# Mutating a nanobody against the twitching motility protein PilT

Target, PilT (possibly a single domain): MVIVALDTNALMVPVELEIRIFEELELLLPSPEFVIPEPVLQELSSLKHGKGVASRAARVGLDLAKMRCKIIKTENAAADESFLELSYTSQIDYVVTNDLSLRDRLLGTGIPVVGVRGQNTLHIMEP

Starting binder, a 123-residue nanobody: QVQLVESGGGLVQAGGSLRLSCAASGFTSNILYFGWYRQAPGKEREFVAAITAPEGATYYADSVKGRFTISRDNAKNTVYLQMNSLKPEDTAVYYCAVKPKNSRTNPRRALYWGQGTQVTVSS

The site includes one target helix bearing Leu84 and Tyr88, another ending at Thr109, and the loops that follow them. Initially, binder Tyr33, Phe47, Ala50 and Tyr59 surround target Tyr88, binder Tyr37 hydrogen-bonds to its backbone, and binder Arg108 lies near target Asp93. Numbering is sequential along each chain, without an antibody scheme.

All structures and binding outcomes here are predictions, untested by experiment. Each variant carries mutations in the binder and is compared with the parent, the best design so far.

## 1. Positions 32 and 33

In CDR1, Leu32 grazes target Gly108 and Gly110, while Tyr33 rests on target Tyr88 and Thr109. What do p.Leu32Phe and p.Tyr33Asn do together?

Result: The variant ranks worse and has no reliable pose. Added bulk at 32 or the lost ring at 33 could be responsible.

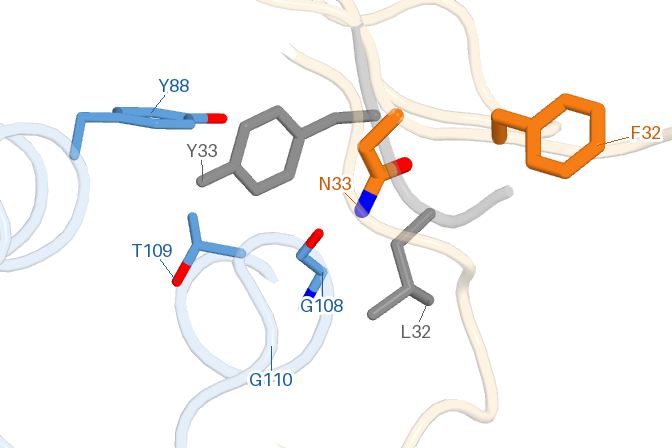
Mutations p.Leu32Phe and p.Tyr33Asn overlaid on the parent's pose near target Tyr88 and Gly108–Gly110, with old side chains gray, new ones orange and target residues blue. These views use one predicted model apiece and draw its polar contacts as dashes; the text counts only contacts that most of the models share.

## 2. Position 32

Leu32 only brushes the two target glycines. How does p.Leu32Ile fare alone?

Result: It scores below the parent. The model cannot place it confidently, so no contacts explain the drop.

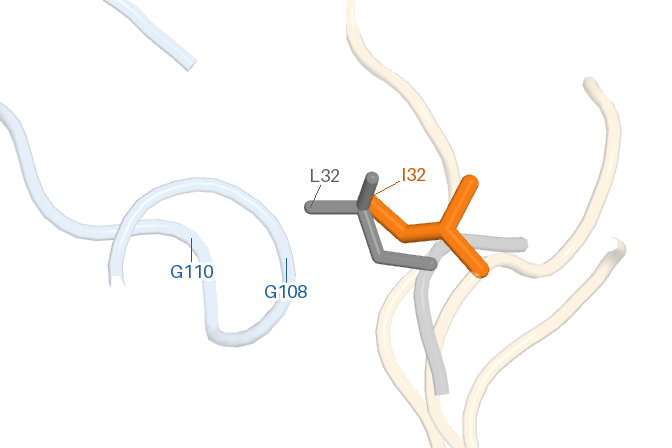
Mutation p.Leu32Ile overlaid on the parent's pose beside target Gly108 and Gly110.

## 3. Position 108

Binder Arg108, in CDR3, lies against target Asp93, Tyr94 and Pro112. What follows from p.Arg108Ile?

Result: Predicted binding gets a large boost, and this variant becomes the parent. Isoleucine touches the same three residues, and binder Asn102 gains a hydrogen bond to the backbone of target Gly110. Arginine formed no salt bridge in this pose, so a compact hydrophobic group may fill the spot better.

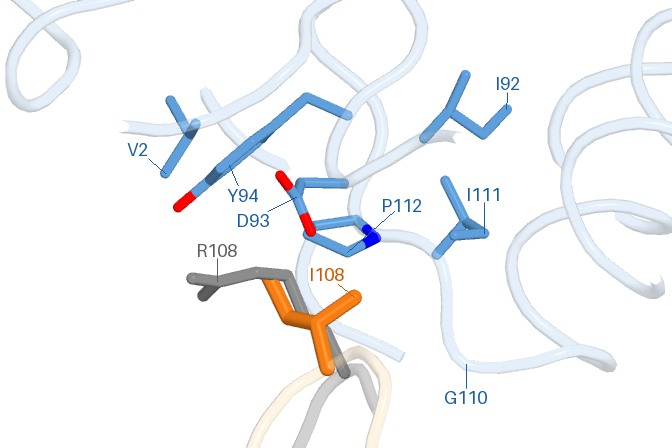
Mutation p.Arg108Ile with target Asp93, Tyr94 and Pro112.

## 4. Position 99

Lys99, in CDR3, makes marginal contact with target Thr109. How does p.Lys99Arg compare?

Result: The variant is far less likely to bind, by the model, and finds no dependable pose. The charge is unchanged, so perhaps the larger guanidinium group fits this arrangement poorly.

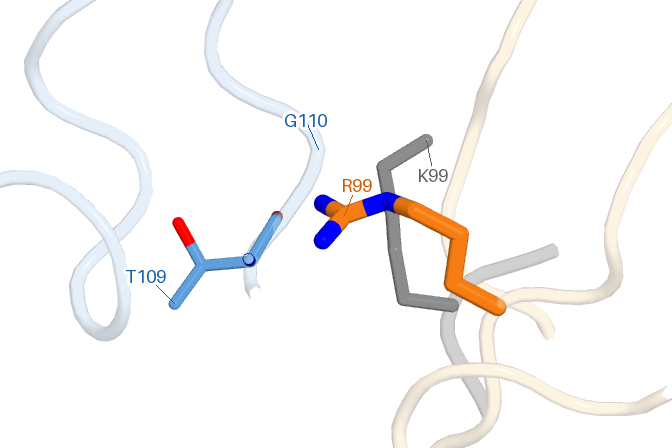
Mutation p.Lys99Arg overlaid on the parent's pose beside target Thr109 and Gly110.

## 5. Position 33

Tyr33 spans target Tyr88 and Thr109. What is the effect of p.Tyr33Leu?

Result: It ranks worse. Leucine reaches only Tyr88, and the binder shifts. Binder Leu32 and Thr52 gain packing, but Tyr37 and Tyr59 lose hydrogen bonds to the target backbone, which may outweigh that gain.

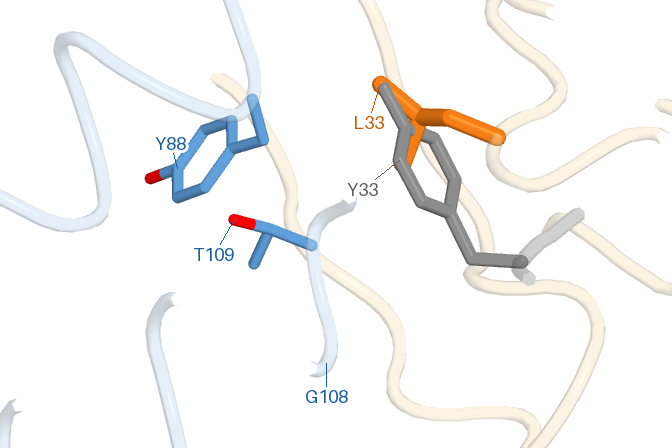
Mutation p.Tyr33Leu with target Tyr88, Gly108 and Thr109.

## 6. Positions 33, 99 and 108

Tyr33 touches target Tyr88 and Thr109, Lys99 skims Thr109, and Ile108 sits on target Asp93, Tyr94 and Pro112. What happens when p.Tyr33Leu, p.Lys99Arg and p.Ile108Arg are combined?

Result: The combination scores above the parent and replaces it. In a shifted pose, Leu33 contacts both Tyr88 and Thr109. Arg99 hydrogen-bonds to the backbones of target Ser87 and Thr109 and the side chains of Ser87 and Ser90. Binder Arg108 lies along target Ser90–Asp93, forming a salt bridge and a backbone hydrogen bond with Asp93.

Each of these residues previously ranked below its alternative, so they appear to depend on one another. The new pose probably gives both arginines polar partners they lacked.

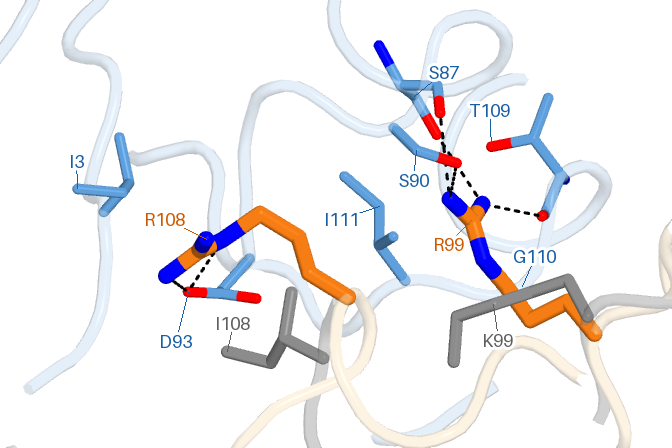
Mutations p.Ile108Arg and p.Lys99Arg near target Ser87, Ser90, Asp93 and Thr109, with the old binder overlaid on the new pose.

## 7. Positions 59 and 99

Tyr59, in CDR2, covers target Leu84 and Tyr88, and Arg99 bonds to target Ser87, Ser90 and Thr109. What do p.Tyr59Asp and p.Arg99Ser yield?

Result: A much weaker binder is expected, with no trustworthy pose. Aspartate would put charge against a hydrophobic patch, and serine is probably too short for arginine's partners. Either could account for the loss.

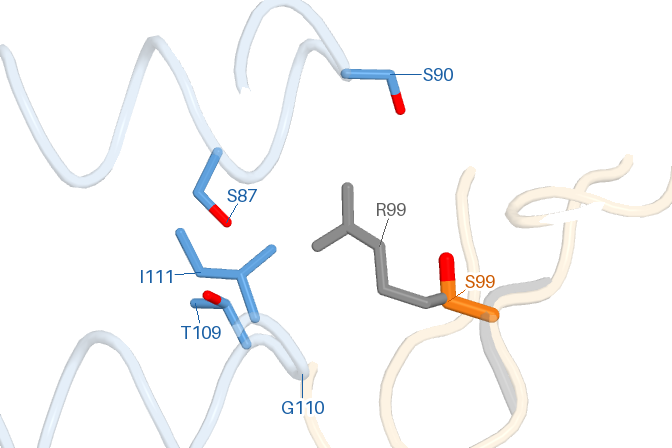
Mutation p.Arg99Ser overlaid on the parent's pose near target Ser87, Ser90 and Thr109.

## 8. Positions 33 and 108

Leu33 contacts target Tyr88 and Thr109, while binder Arg108 pairs with target Asp93. How do p.Leu33Tyr and p.Arg108Lys perform?

Result: They are predicted to diminish binding sharply. Tyr33 keeps both contacts, but the pose moves, Lys108 hardly reaches Asp93, and binder Leu32 and Thr52 lose their hold on target Gly108–Gly110. Lysine may be a poor substitute, or tyrosine may displace the binder.

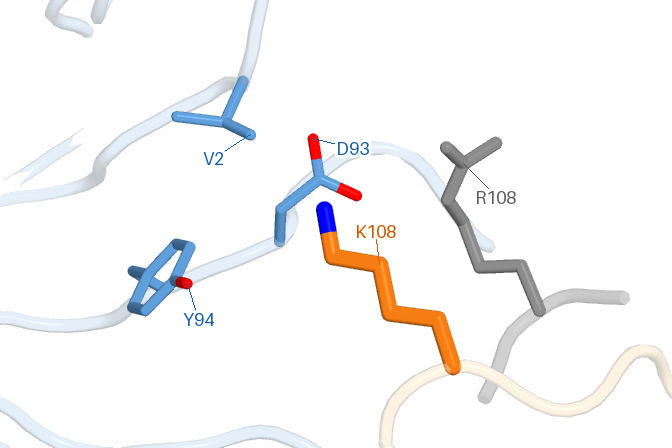
Mutation p.Arg108Lys near target Asp93 and Tyr94, with the old binder overlaid on the new pose.

## 9. Positions 32 and 106

Leu32 now touches target Gly110 and Pro127, and Asn106, in CDR3, touches target Asp93. What comes of p.Leu32Ile with p.Asn106Leu?

Result: This variant ranks better and becomes the parent. Ile32 settles on target Gly108 and Gly110, Leu106 adds target Val2, and binder Arg108 gains a hydrogen bond to the backbone of target Met1. Leu33 loses its contact with Thr109. The new hydrophobic contact with Val2 plausibly helps, though neither mutation is tested alone in this setting.

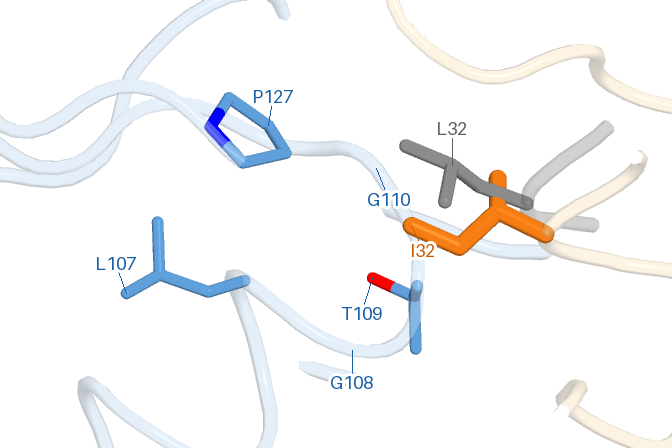
Mutation p.Leu32Ile with target Gly108, Gly110 and Pro127.

## 10. Position 99

Arg99 hydrogen-bonds to target Ser87 and the backbone of Thr109. What does p.Arg99Asn do?

Result: It scores far below the parent, and its placement is uncertain. Asparagine can donate hydrogen bonds but probably lacks the reach to bridge the two helices.

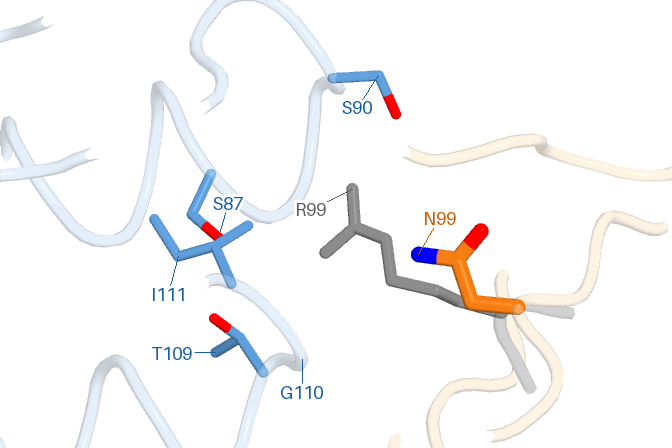
Mutation p.Arg99Asn with target Ser87, Ser90 and Thr109.

## 11. Positions 32 and 99

Ile32 lies over target Gly108 and Gly110, and Arg99 links target Ser87 and Thr109. How do p.Ile32Ser and p.Arg99Leu fare?

Result: By the model, binding is much less likely, and no convincing pose emerges. Serine offers little packing surface and leucine's side chain cannot hydrogen-bond, so both may contribute.

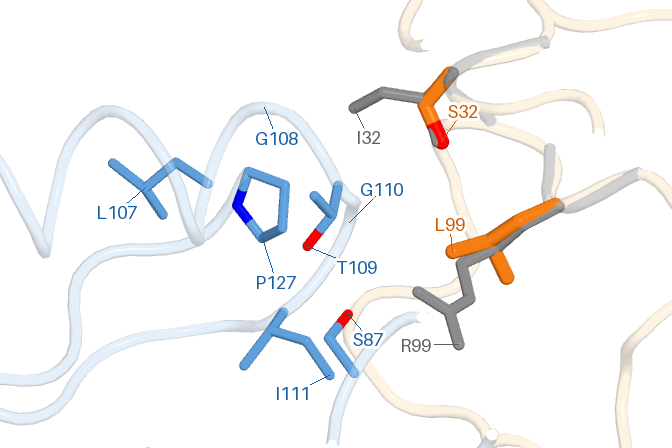
Mutations p.Arg99Leu and p.Ile32Ser overlaid on the parent's pose near target Ser87 and Gly108–Gly110.

## 12. Positions 59 and 99

Tyr59 rests on target Leu84 and Tyr88, while Arg99 bonds to target Ser87 and Thr109. What follows from p.Tyr59Leu and p.Arg99Lys?

Result: The pair ranks far worse. Leu59 keeps both contacts and adds target Glu81 and Glu85, but Lys99 retains only the bond to Thr109. Binder Ile32 leaves the glycines, and binder Glu46 nears the like-charged target Glu75. Lysine's single amino group may be unable to bridge as guanidinium does, though Leu59 could share the blame.

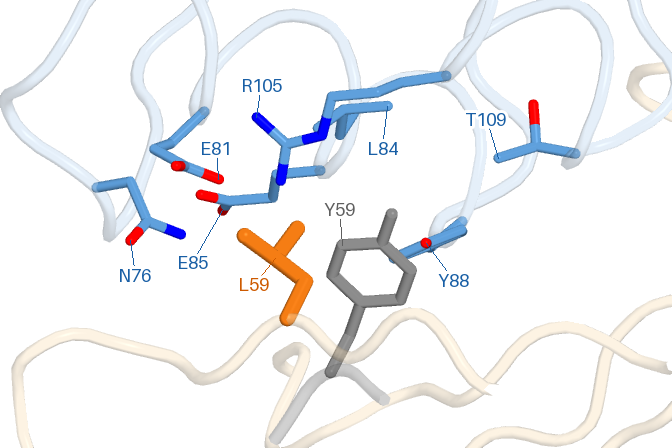
Mutation p.Tyr59Leu with target Glu81, Leu84, Glu85 and Tyr88.

## 13. Positions 32, 52 and 111

Ile32 and CDR2's Thr52 together cover target Gly108–Gly110, and CDR3's Leu111 grazes target Ser90. What do p.Ile32Leu, p.Thr52Ala and p.Leu111Asp produce?

Result: Predicted binding is greatly diminished. Asp111 and Arg99 gain hydrogen bonds to Ser90, and Leu32 touches target Gly110 and Pro127. However, Ala52 makes only faint contact, and binder Leu106 loses target Val2 and Asp93. The new bonds apparently cannot repay the lost packing.

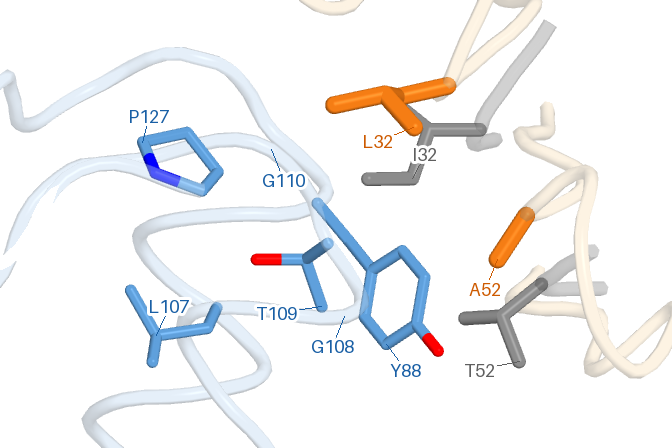
Mutations p.Ile32Leu and p.Thr52Ala with target Tyr88, Gly108–Gly110 and Pro127.

## 14. Positions 52, 107 and 111

Thr52 meets target Gly108 and Thr109, CDR3's Pro107 meets target Asp93 and Ile111, and binder Leu111 skims target Ser90. How do p.Thr52Asn, p.Pro107Arg and p.Leu111Asn compare?

Result: The variant scores well below the parent. Asn52 hydrogen-bonds to the Gly108 backbone and Asn111 to Ser90, but Arg107 scarcely touches Asp93. The pose shifts, taking Leu33 off target Tyr88 and Tyr59 off target Leu84. Losing proline's rigidity is one possible cause among several.

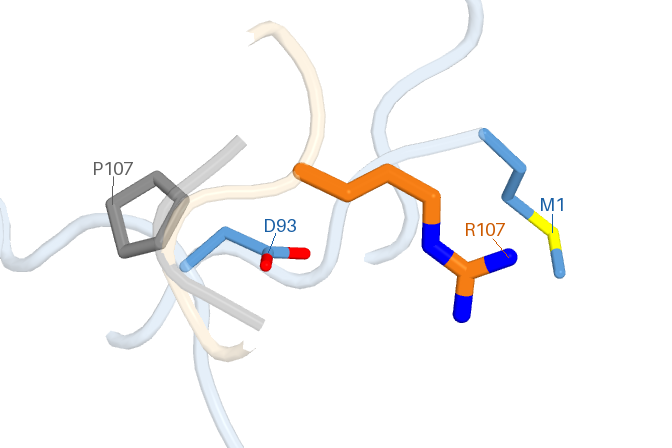
Mutation p.Pro107Arg near target Met1 and Asp93, with the old binder overlaid on the new pose.

## 15. Position 59

Tyr59 lies across target Leu84 and Tyr88. What is the effect of p.Tyr59His?

Result: It is expected to be a far weaker binder. Histidine keeps only Tyr88, and although binder Ala50 gains contact there, Ile32 loses target Gly108. The smaller, more polar ring seems to cover this hydrophobic patch poorly.

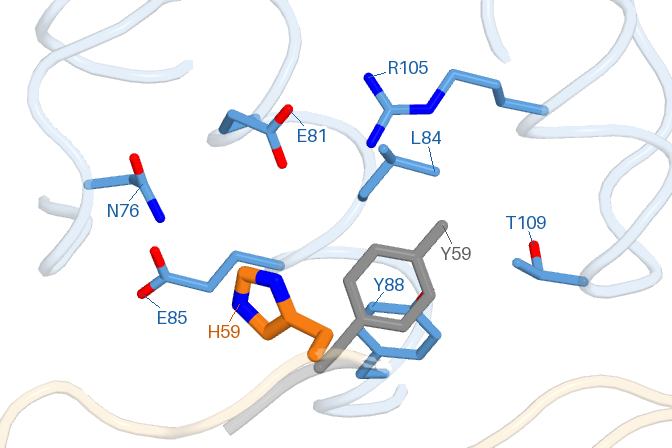
Mutation p.Tyr59His with target Glu81, Leu84 and Tyr88.

## 16. Positions 55, 59 and 99

Glu55, in CDR2, brushes target Gly108, Tyr59 covers target Leu84 and Tyr88, and Arg99 bonds to target Ser87 and Thr109. What happens with p.Glu55His, p.Tyr59Trp and p.Arg99His?

Result: The variant ranks much worse and lacks a credible pose. Losing Arg99 may suffice to explain this, so little can be concluded about the other two mutations.

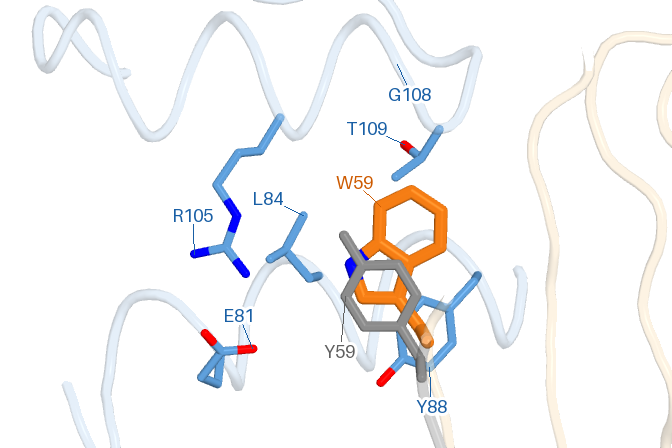
Mutation p.Tyr59Trp with target Leu84, Tyr88 and Thr109.

## 17. Position 99

Arg99 ties target Ser87 to Thr109. How does p.Arg99Pro fare?

Result: The model finds it far less likely to bind and cannot settle on a pose. Proline donates no hydrogen bonds and may also distort the base of CDR3.

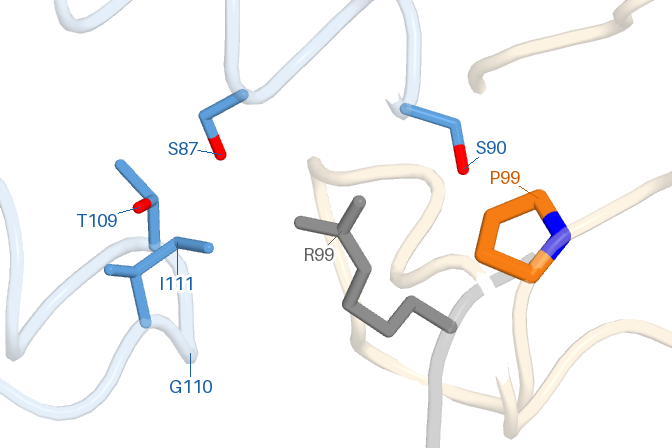
Mutation p.Arg99Pro with target Ser87, Ser90 and Thr109.

## 18. Positions 50, 59 and 106

Ala50, in CDR2, lightly touches target Tyr88, Tyr59 rests on target Leu84 and Tyr88, and Leu106 reaches target Val2 and Asp93. What do p.Ala50Val, p.Tyr59Phe and p.Leu106Val do?

Result: Together they score far below the parent. Val50 packs against Tyr88 and Phe59 keeps both contacts, but Val106 holds no consistent contact, and binder Asp62 loses its backbone hydrogen bond to target Glu75. Valine may be too short at 106, although the three effects cannot be separated.

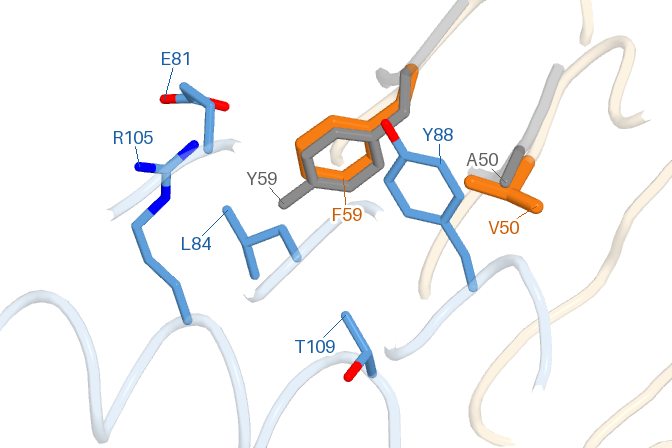
Mutations p.Tyr59Phe and p.Ala50Val with target Leu84, Tyr88 and Thr109.

## What PilT wants from a binder

The best design is variant 9, which ranks far better than the start and has a confidently predicted interface. It carries p.Leu32Ile, p.Tyr33Leu, p.Lys99Arg and p.Asn106Leu.

Its sequence: QVQLVESGGGLVQAGGSLRLSCAASGFTSNIILFGWYRQAPGKEREFVAAITAPEGATYYADSVKGRFTISRDNAKNTVYLQMNSLKPEDTAVYYCAVRPKNSRTLPRRALYWGQGTQVTVSS

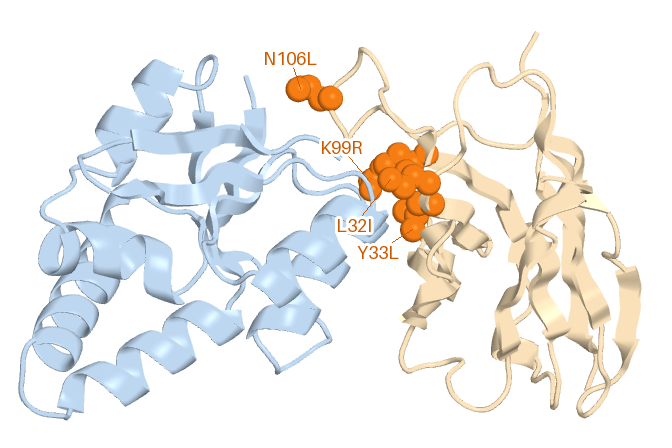
The final complex, with target pale blue, binder pale orange and side chains that differ from the start as orange spheres.

The predictions favor hydrophobic cover for target Tyr88 from binder Leu33, Phe47 and Tyr59, with Tyr59 extending to Leu84 and Tyr37 bonding to Tyr88's backbone. They favor binder Ile32 and Thr52 against target Gly108–Gly110, and binder Leu106 and Pro107 near target Val2, Asp93 and Ile111, though the evidence for these four comes from combined mutations.

In this pose, they also favor two arginines: binder Arg99 bridging target Ser87 and Thr109, and binder Arg108 pairing with target Asp93. Both preferences depend on context, since lysine and isoleucine do better there in the earlier arrangement.

The predictions argue against replacing Arg99 once it forms its bridge, putting a smaller polar residue at 59, or trading established packing for extra hydrogen bonds to target Ser90.